We begin with a minibinder of 76 residues, which lays its first strand along an exposed strand of a bacterial pyruvate/ketoisovalerate oxidoreductase catalytic domain-containing protein.

Here is the target: MKRIVFTGVGGQSVRAVSRILAMALKELDYEVTLLLDYDSSIRNQRISAYLTYGQKPIENPMIDEADVLIRLHQKGDQLVAQKTICDTGLCTDEEVPFGMMGIEKFGQAIFGNMIALGRLFRLIDIDIGHLELEKLLPRTYVKENLKAIQTGYDLNLYED

And here is the starting design: MKKKRKRVIELEIFGKNGEPLSNIQLDANGNPLPASEPPKRFKSPEEAADYLRSEGVLLLSVREEDGILRIEVLVP

Backbone model:
């Protein structure tokens, strides 16, 4: 049983990225629950996606400790995690400039979320070559999103 | 003049035999309860709503639409 948390703000595609992960894991025959938790009365406020997956049905969707936390914005939740990946300055474990990479490589910071998804696929040992990602992505920017996921998946792990 | 905020929790199950209402455990402030507690199972959104209200949750709605359980609460 693995517990994954994406956290950020509205407009950072946390909903879209977490749903793509859930559908990808279902395609690999996992049992998956996705819980979204957000403030709905104020724009640009906190949103968190709590995803649990495993071989057996999931009876409790609540997460108080994660295997991986992906923290995309200062307003995102903090919780205990075995591994934290974050945008620059947002944690002490693994910092990746996801937003800046989105701007520099694809013209918009929003693509940084797909880069983060790609990095996550690598960390949880999912072979993205076995996924039909084109069918799971939003209909807009499919080519850019595929490249962004591949970029995160291929982050240079050979340089120390 | 402290204003309460609307918080939304959406649960979706991507699996063979998942049920969206199998367990949603919140405290009176809308915070998740620990996963180690035995889960509660509800037969309907109305049963879940009755439970949450009895626990002191300021519940605006519980509904299920397109396989997604959506819960709206007011929090401090």
């Amino acid at each position: 049983m693995k517990r994954i948390v994406f956290t950020g703000v509205g407009g950072q595609s946390v909903r879209a990225v977490s749903r793509i992960l859930a559908m990808a894991l279902k395609e690999l025959d996992y049992e998956v629950t996705l819980l979204l938790d957000y403030d709905s009365s104020i724009r640009n406020q906190r949103i968190s996606a709590y995803l649990t997956y495993g071989q057996k049905p999931i009876e409790n969707p609540m997460i108080d400790e994660a295997d991986v936390l992906i923290r995309l914005h200062q307003k995102g939740d903090q919780l205990v995690a075995q591994k934290t990946i974050c945008d620059t300055g947002l944690c002490t474990d693994e910092e990746v400039p996801f937003g800046m990479m989105g701007i520099e490589k694809f013209g918009q910071a929003i693509f940084g979320n797909m880069i983060a998804l790609g990095r996550l696929f690598r960390l949880i040992d999912i072979d993205i070559g076995h996924l039909e990602l084109e069918k799971l992505l939003p209909r807009t920017y499919v080519k850019e999103n595929l490249k962004a996921i591949q970029t995160g998946y291929d982050l240079n792990l050979y340089e120390d | 003049m402290k204003k309460k905020r609307k918080r939304v929790i959406e649960l979706e199950i991507f699996g063979k035999n998942g049920e969206p209402l199998s367990n949603i455990q919140l405290d009176a402030n809308g915070n998740p309860l620990p996963a180690s507690e035995p889960p509660k199972r509800f037969k309907s959104p109305e049963e879940a709503a009755d439970y949450l209200r009895s626990e002191g949750v300021l519940l605006l709605s519980v509904r299920e639409e397109d396989g997604i359980l959506r819960i709206e609460v007011l929090v401090p």

Every structure and effect here is computed, and none is measured.

Binder residues Lys6, Val8, Glu10, Glu12 and Phe14 form backbone hydrogen bonds with target Ser40, Tyr38, Leu36, Leu34 and Val32, respectively. The binder's Arg7, Glu10 and Glu12 add salt bridges, while its Ile9 and Leu11 rest against target Leu35. Binder loops reach target Glu31, Asn60 and Met62. Each variant is built on the best design so far and compared with it.

With p.Lys6Tyr + p.Phe14Gln, the binder is predicted to hold the target far less firmly. At one end of the strand, Lys6 pairs with target Ser40. At the other, Phe14 nestles among target Ala22, Met23, Lys26, Val32 and Leu34. The variant cannot be placed reliably. A polar glutamine plausibly suits that largely greasy patch poorly, but we cannot separate the two changes.

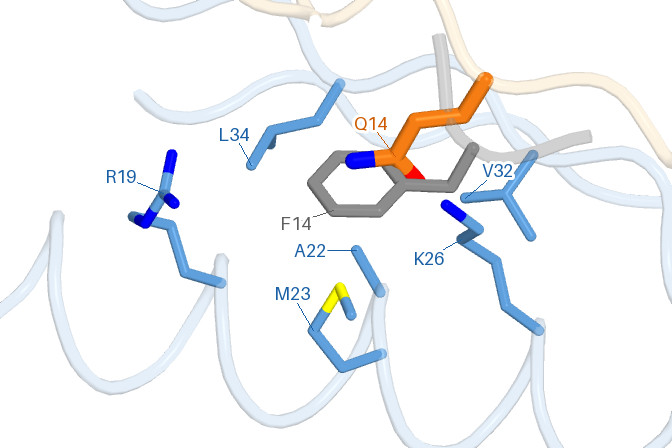
Here is p.Phe14Gln, old side chain gray and new orange, with target Arg19, Ala22, Met23, Lys26, Val32 and Leu34 in blue. Throughout, dashed lines are the polar contacts of just the one model drawn; the text counts only contacts that most of the models share.

For predicted binding to the target, p.Ile9Tyr + p.Pro39Ala is severely detrimental. In the starting design, Ile9 leans on target Leu35, and Pro39, in a binder loop, only grazes target Glu59. With both replaced there is no trustworthy pose, and either could be responsible.

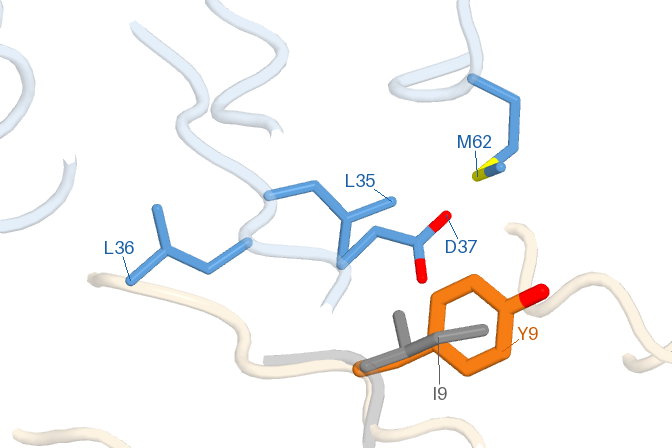
The change p.Ile9Tyr appears with target Leu35, Leu36, Asp37 and Met62.

Variant p.Ile9Tyr alone is predicted to be strongly affinity-lowering. Again the binder has no dependable placement, so this change is enough to unsettle the starting design. Perhaps this background cannot accommodate a larger ring beside target Leu35, though we have no new contacts to check.

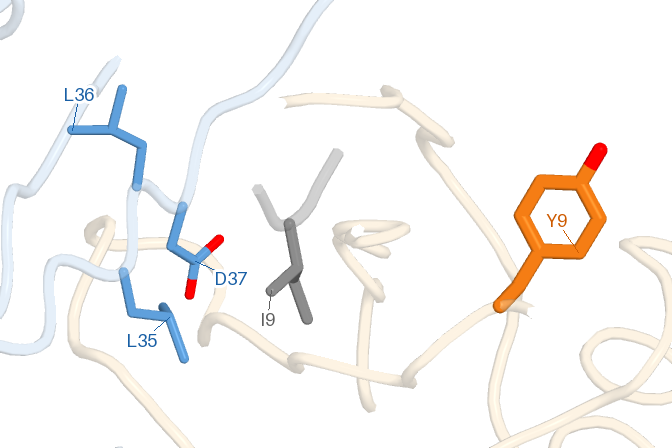
The p.Ile9Tyr variant is laid onto the earlier design's pose, beside target Leu35, Leu36 and Asp37.

The computed outcome of p.Glu37Ser for engagement of the target is essentially no change. This binder loop position goes from brushing target Asn60 to making a backbone hydrogen bond with it. The bond brings no evident advantage, and we keep the starting design.

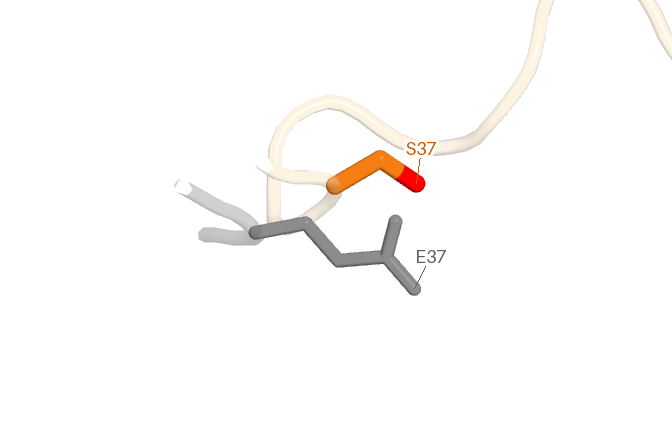
This is p.Glu37Ser, with no target residue near enough to draw.

The change p.Val8Leu leaves us with a much weaker binder in the prediction. Val8 meets target Tyr38 through both backbone and side chain, whereas the leucine variant finds no convincing pose. Valine branches close to the backbone and favors strands, so the longer leucine may cost both strand stability and fit.

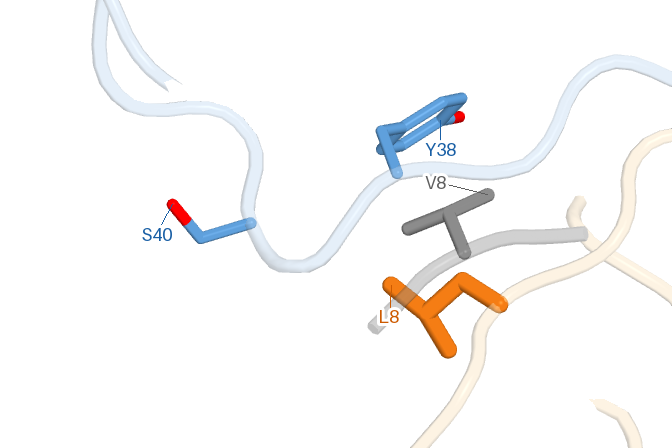
We see p.Val8Leu beside target Tyr38 and Ser40.

For p.Glu10Trp + p.Gly15Asn, predicted binding is far lower. Binder Glu10 forms a salt bridge with target Arg15 and both hydrogen-bonds to and lies against target Tyr38. Gly15, just beyond the strand, skims target Glu31 and Val32. The variant's placement is uncertain. Tryptophan removes a matching charge and asparagine restricts a flexible backbone, and either might matter.

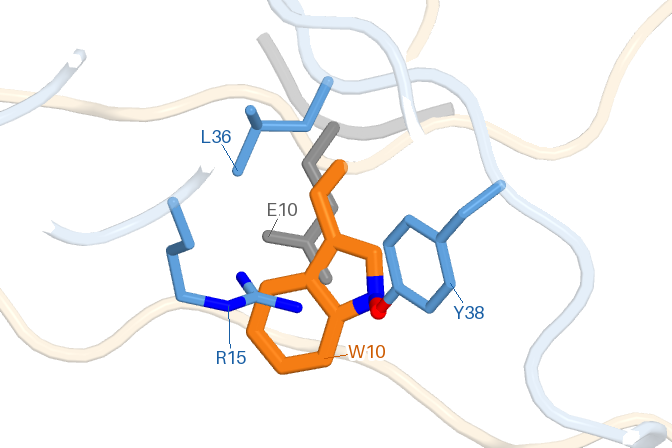
The change p.Glu10Trp is drawn with target Arg15, Leu36 and Tyr38.

With p.Glu37Ser + p.Leu58Asp, the binder is expected to hold the target more firmly, and we carry both forward. Binder residue 37 only grazes target Asn60, before and after, and loop residue 58 has no lasting target contact in either form. Since the serine alone is neutral, the comparison points to Asp58, by itself or together with Ser37. The contacts do not explain the gain.

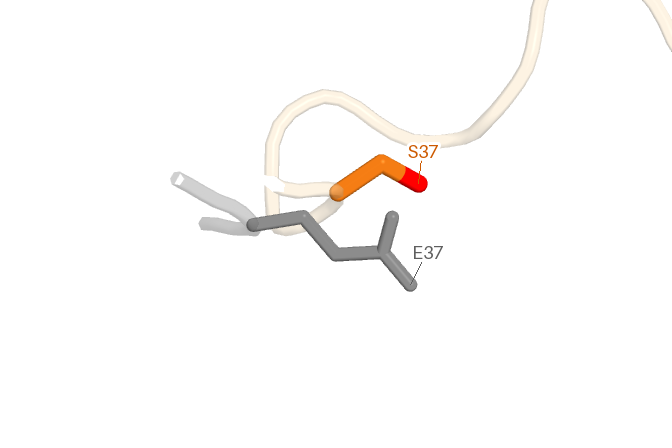
The view centers on p.Glu37Ser, with no target residue in drawing range.

For modelled binding, p.Arg5Asn is about neutral, and we leave it behind. Early in the binder strand, Arg5 forms a salt bridge with target Asp39, while asparagine just brushes target Ser41. That bridge seems dispensable, as charge pairs at an interface's rim often are.

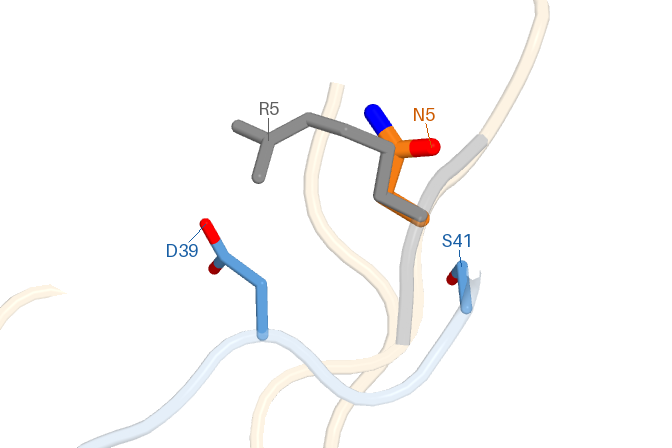
Here p.Arg5Asn sits near target Asp39 and Ser41.

Variant p.Glu12Asp + p.Leu33Phe is predicted to be affinity-lowering. Binder Asp12 keeps the salt bridge with target Arg19 and the backbone bond with target Leu34. Loop residue 33 still hardly meets target Met62, and binder Pro39 now settles against target Glu59. The shorter acid might strain the bridge, but the contacts show no clear cause, and neither change is tested alone.

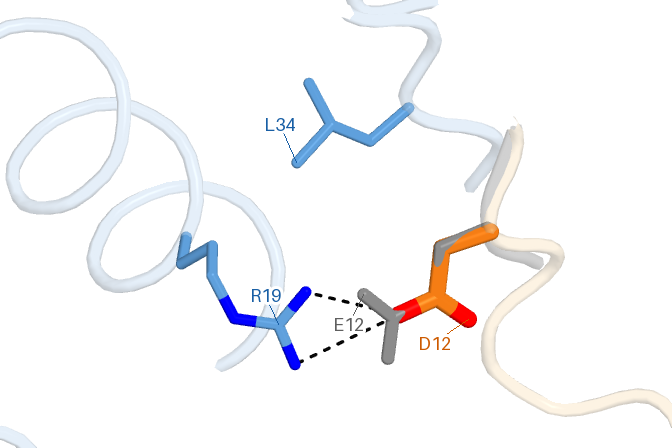
We see p.Glu12Asp with target Arg19 and Leu34.

The predicted outcome of p.Ile9Tyr, now on the design carrying Ser37 and Asp58, is an improvement, and we keep it. Where isoleucine rests on target Leu35, tyrosine spans Leu35 and Asp37, and binder Ala35 gains packing against target Asp64. So the very change that disrupts the starting design helps here. Its broader surface may pay off only when the rest of the binder supports the pose.

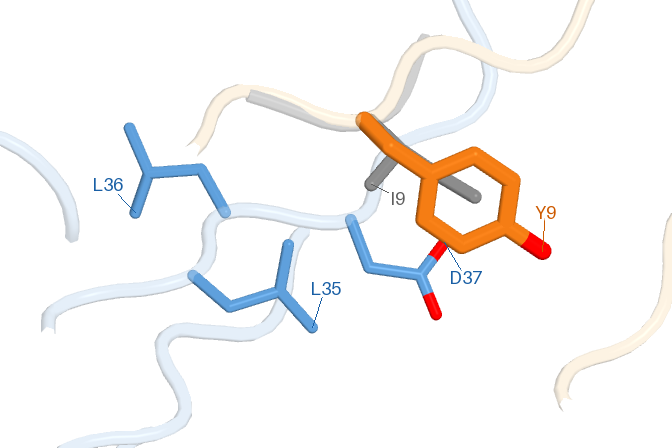
The change p.Ile9Tyr is shown beside target Leu35, Leu36 and Asp37.

The change p.Asn17Ser leaves a binder predicted to be about equally good. Loop residue Asn17 has no persistent partner, while serine hydrogen-bonds to target Glu31. Such a bond may merely replace one with water, and we retain asparagine.

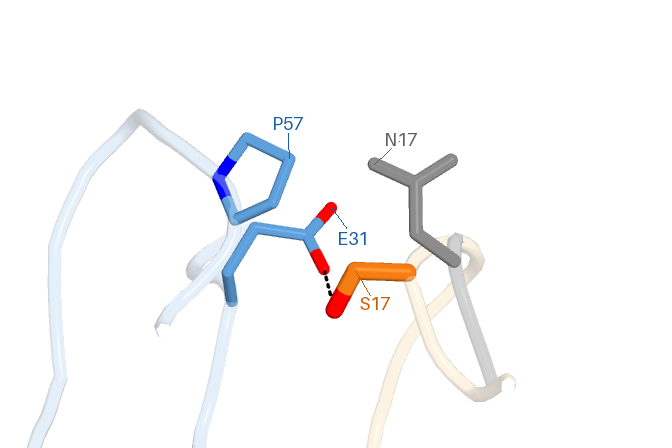
Here is p.Asn17Ser near target Glu31 and Pro57.

For p.Gly18Gln + p.Ala48Leu, computed binding is higher, and both join the best design so far. Gly18 has no stable target contact, but glutamine reaches from the binder loop to lie against target Glu31 and Pro57 and hydrogen-bond to the backbone of target Ile58. Position 48, in the binder's helix, makes no regular target contact either way. Gln18 offers the visible explanation, although Leu48 could contribute through the fold.

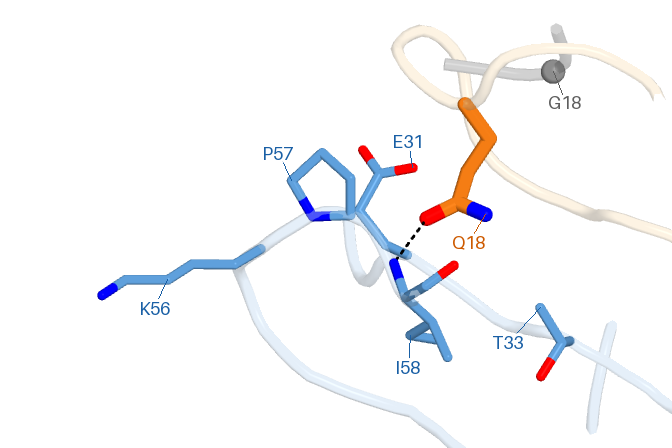
We see p.Gly18Gln with target Glu31, Thr33, Lys56, Pro57 and Ile58.

With p.Ser22Phe + p.Leu33Lys, the binder is predicted to hold the target about as firmly, and neither is kept. These loop positions lose their faint contacts with target Pro61 and Met62. Elsewhere, binder Lys16 gains a salt bridge with target Asp29, and binder Leu21 meets target Pro61. Binder Gln18 trades packing on target Glu31 for a backbone hydrogen bond, while binder Ile24 and Ala35 come off target Met62. The gains and losses appear to cancel.

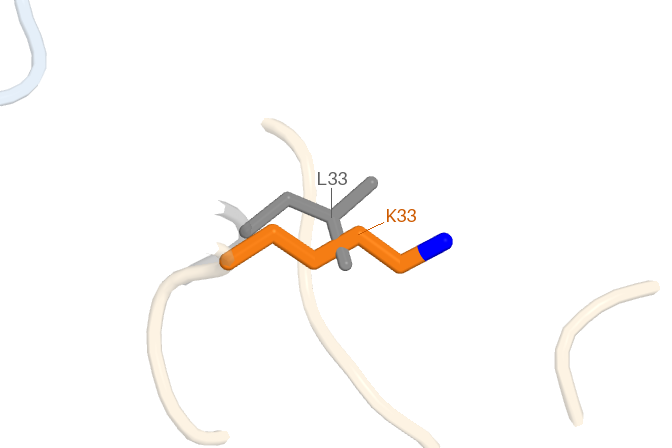
This is p.Leu33Lys, with no target residue close enough to show.

For predicted binding, p.Asp50Glu is neutral, so aspartate stays. Neither acid engages the target from this position in the binder's helix, and the charge is unchanged.

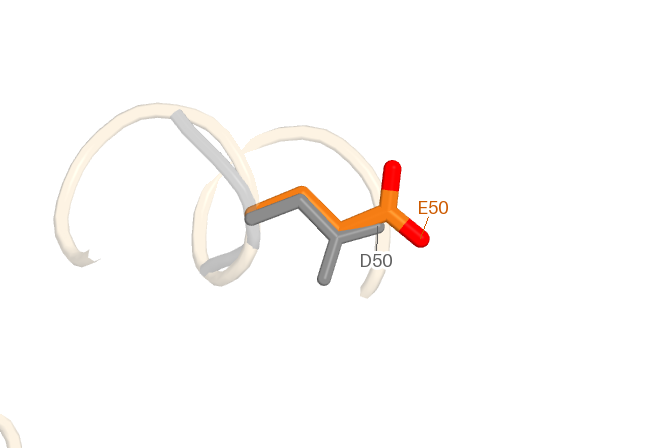
The change p.Asp50Glu appears without target residues, none being near enough.

Variant p.Arg7His is modelled as affinity-lowering. Binder Arg7 forms a salt bridge with target Asp37, despite lying near the positive target Arg46. Histidine instead hydrogen-bonds to target Asp37 and the Tyr38 backbone, and nestles against Tyr38 and Asp39. We can infer that these contacts from a mostly uncharged ring do not repay the lost charge pair.

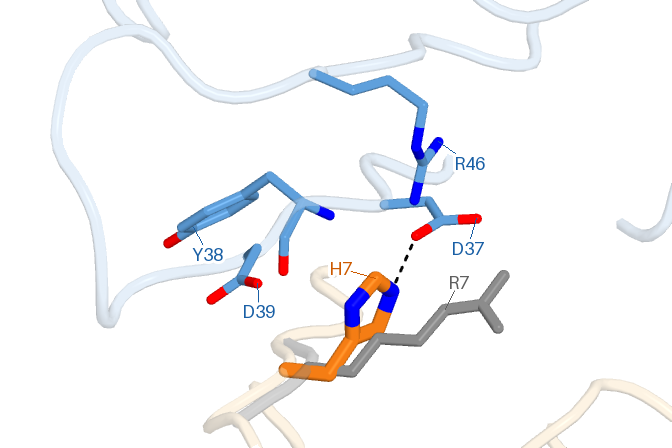
Here p.Arg7His is drawn with target Asp37, Tyr38, Asp39 and Arg46.

The expected outcome of p.Phe14Tyr + p.Asn17Asp for engagement is no real change, and we adopt neither. Binder Tyr14 preserves the phenylalanine's contacts, suggesting that this patch accepts either ring. Residue 17 goes from skimming target Glu31 and Pro57 to a backbone hydrogen bond with Glu31, but brings like charges together. Binder Glu12 also gains packing against target Leu34.

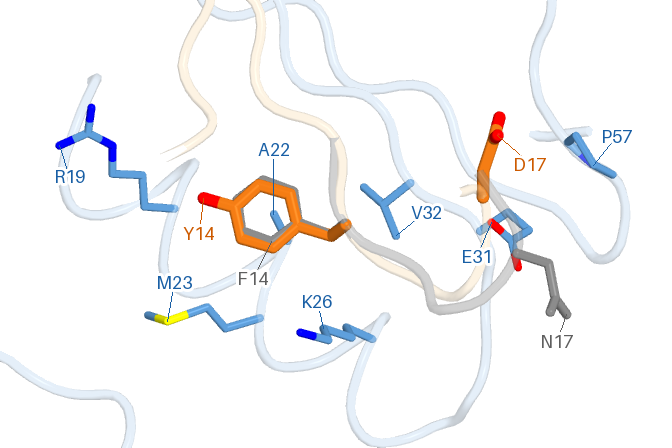
We see p.Phe14Tyr + p.Asn17Asp with target Arg19, Ala22, Met23, Lys26, Glu31, Val32 and Pro57.

The pair p.Tyr9Ile + p.Leu33Lys leaves a weaker predicted binder. Isoleucine still touches target Leu35 and Asp37, and Lys33 grazes target Asn60 as well as Met62. Binder Gln18, however, loses its hold on target Glu31, Pro57 and Ile58. Lys33 is tolerated alongside Phe22, which casts suspicion on removing the tyrosine without proving it responsible.

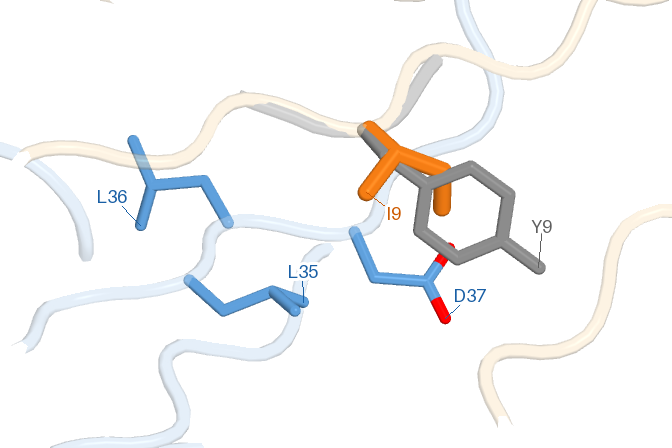
The change p.Tyr9Ile appears beside target Leu35, Leu36 and Asp37.

The best design overall carries p.Ile9Tyr + p.Gly18Gln + p.Glu37Ser + p.Ala48Leu + p.Leu58Asp. Its interface is confidently modelled, and its predicted binding is far better than that of the start.

Its sequence is: MKKKRKRVYELEIFGKNQEPLSNIQLDANGNPLPASSPPKRFKSPEELADYLRSEGVDLLSVREEDGILRIEVLVP

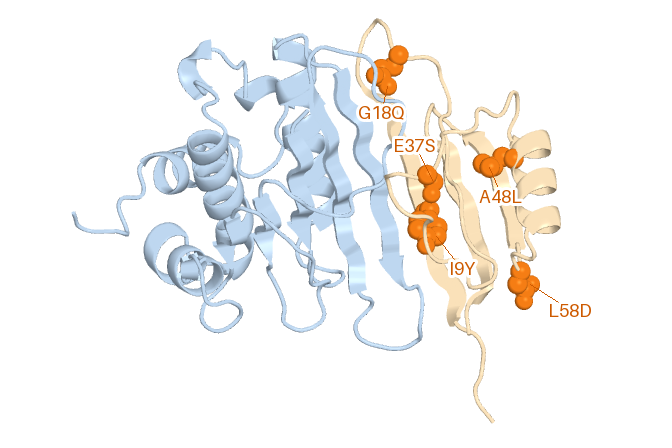
The whole final complex shows the target in pale blue and the binder in pale orange, with side chains that differ from the start as orange spheres.

So what does this target want? The predictions favor a binder strand, positions 6 to 14, paired with the target from Ser40 to Val32. Along it they favor arginine at 7 for target Asp37, compact valine at 8 against target Tyr38, and phenylalanine or tyrosine at 14 in the patch around target Met23. The best design also retains glutamates at 10 and 12 for target Arg15 and Arg19, and leucine at 11 against target Leu35 and Pro61. Tyrosine at 9 is favored once binder Ser37 and Asp58 are present. Beyond the strand, glutamine at 18, introduced with Leu48, extends the interface toward target Pro57 and Ile58, while binder Ile24, Pro32 and Ala35 cover target Met62.

The predictions discourage leucine at 8, histidine at 7, and tyrosine at 9 in the starting background. Less certainly, because each comes with another change, they discourage glutamine at 14, tryptophan at 10 and aspartate at 12. They also give little reward for a lone extra hydrogen bond from a loop.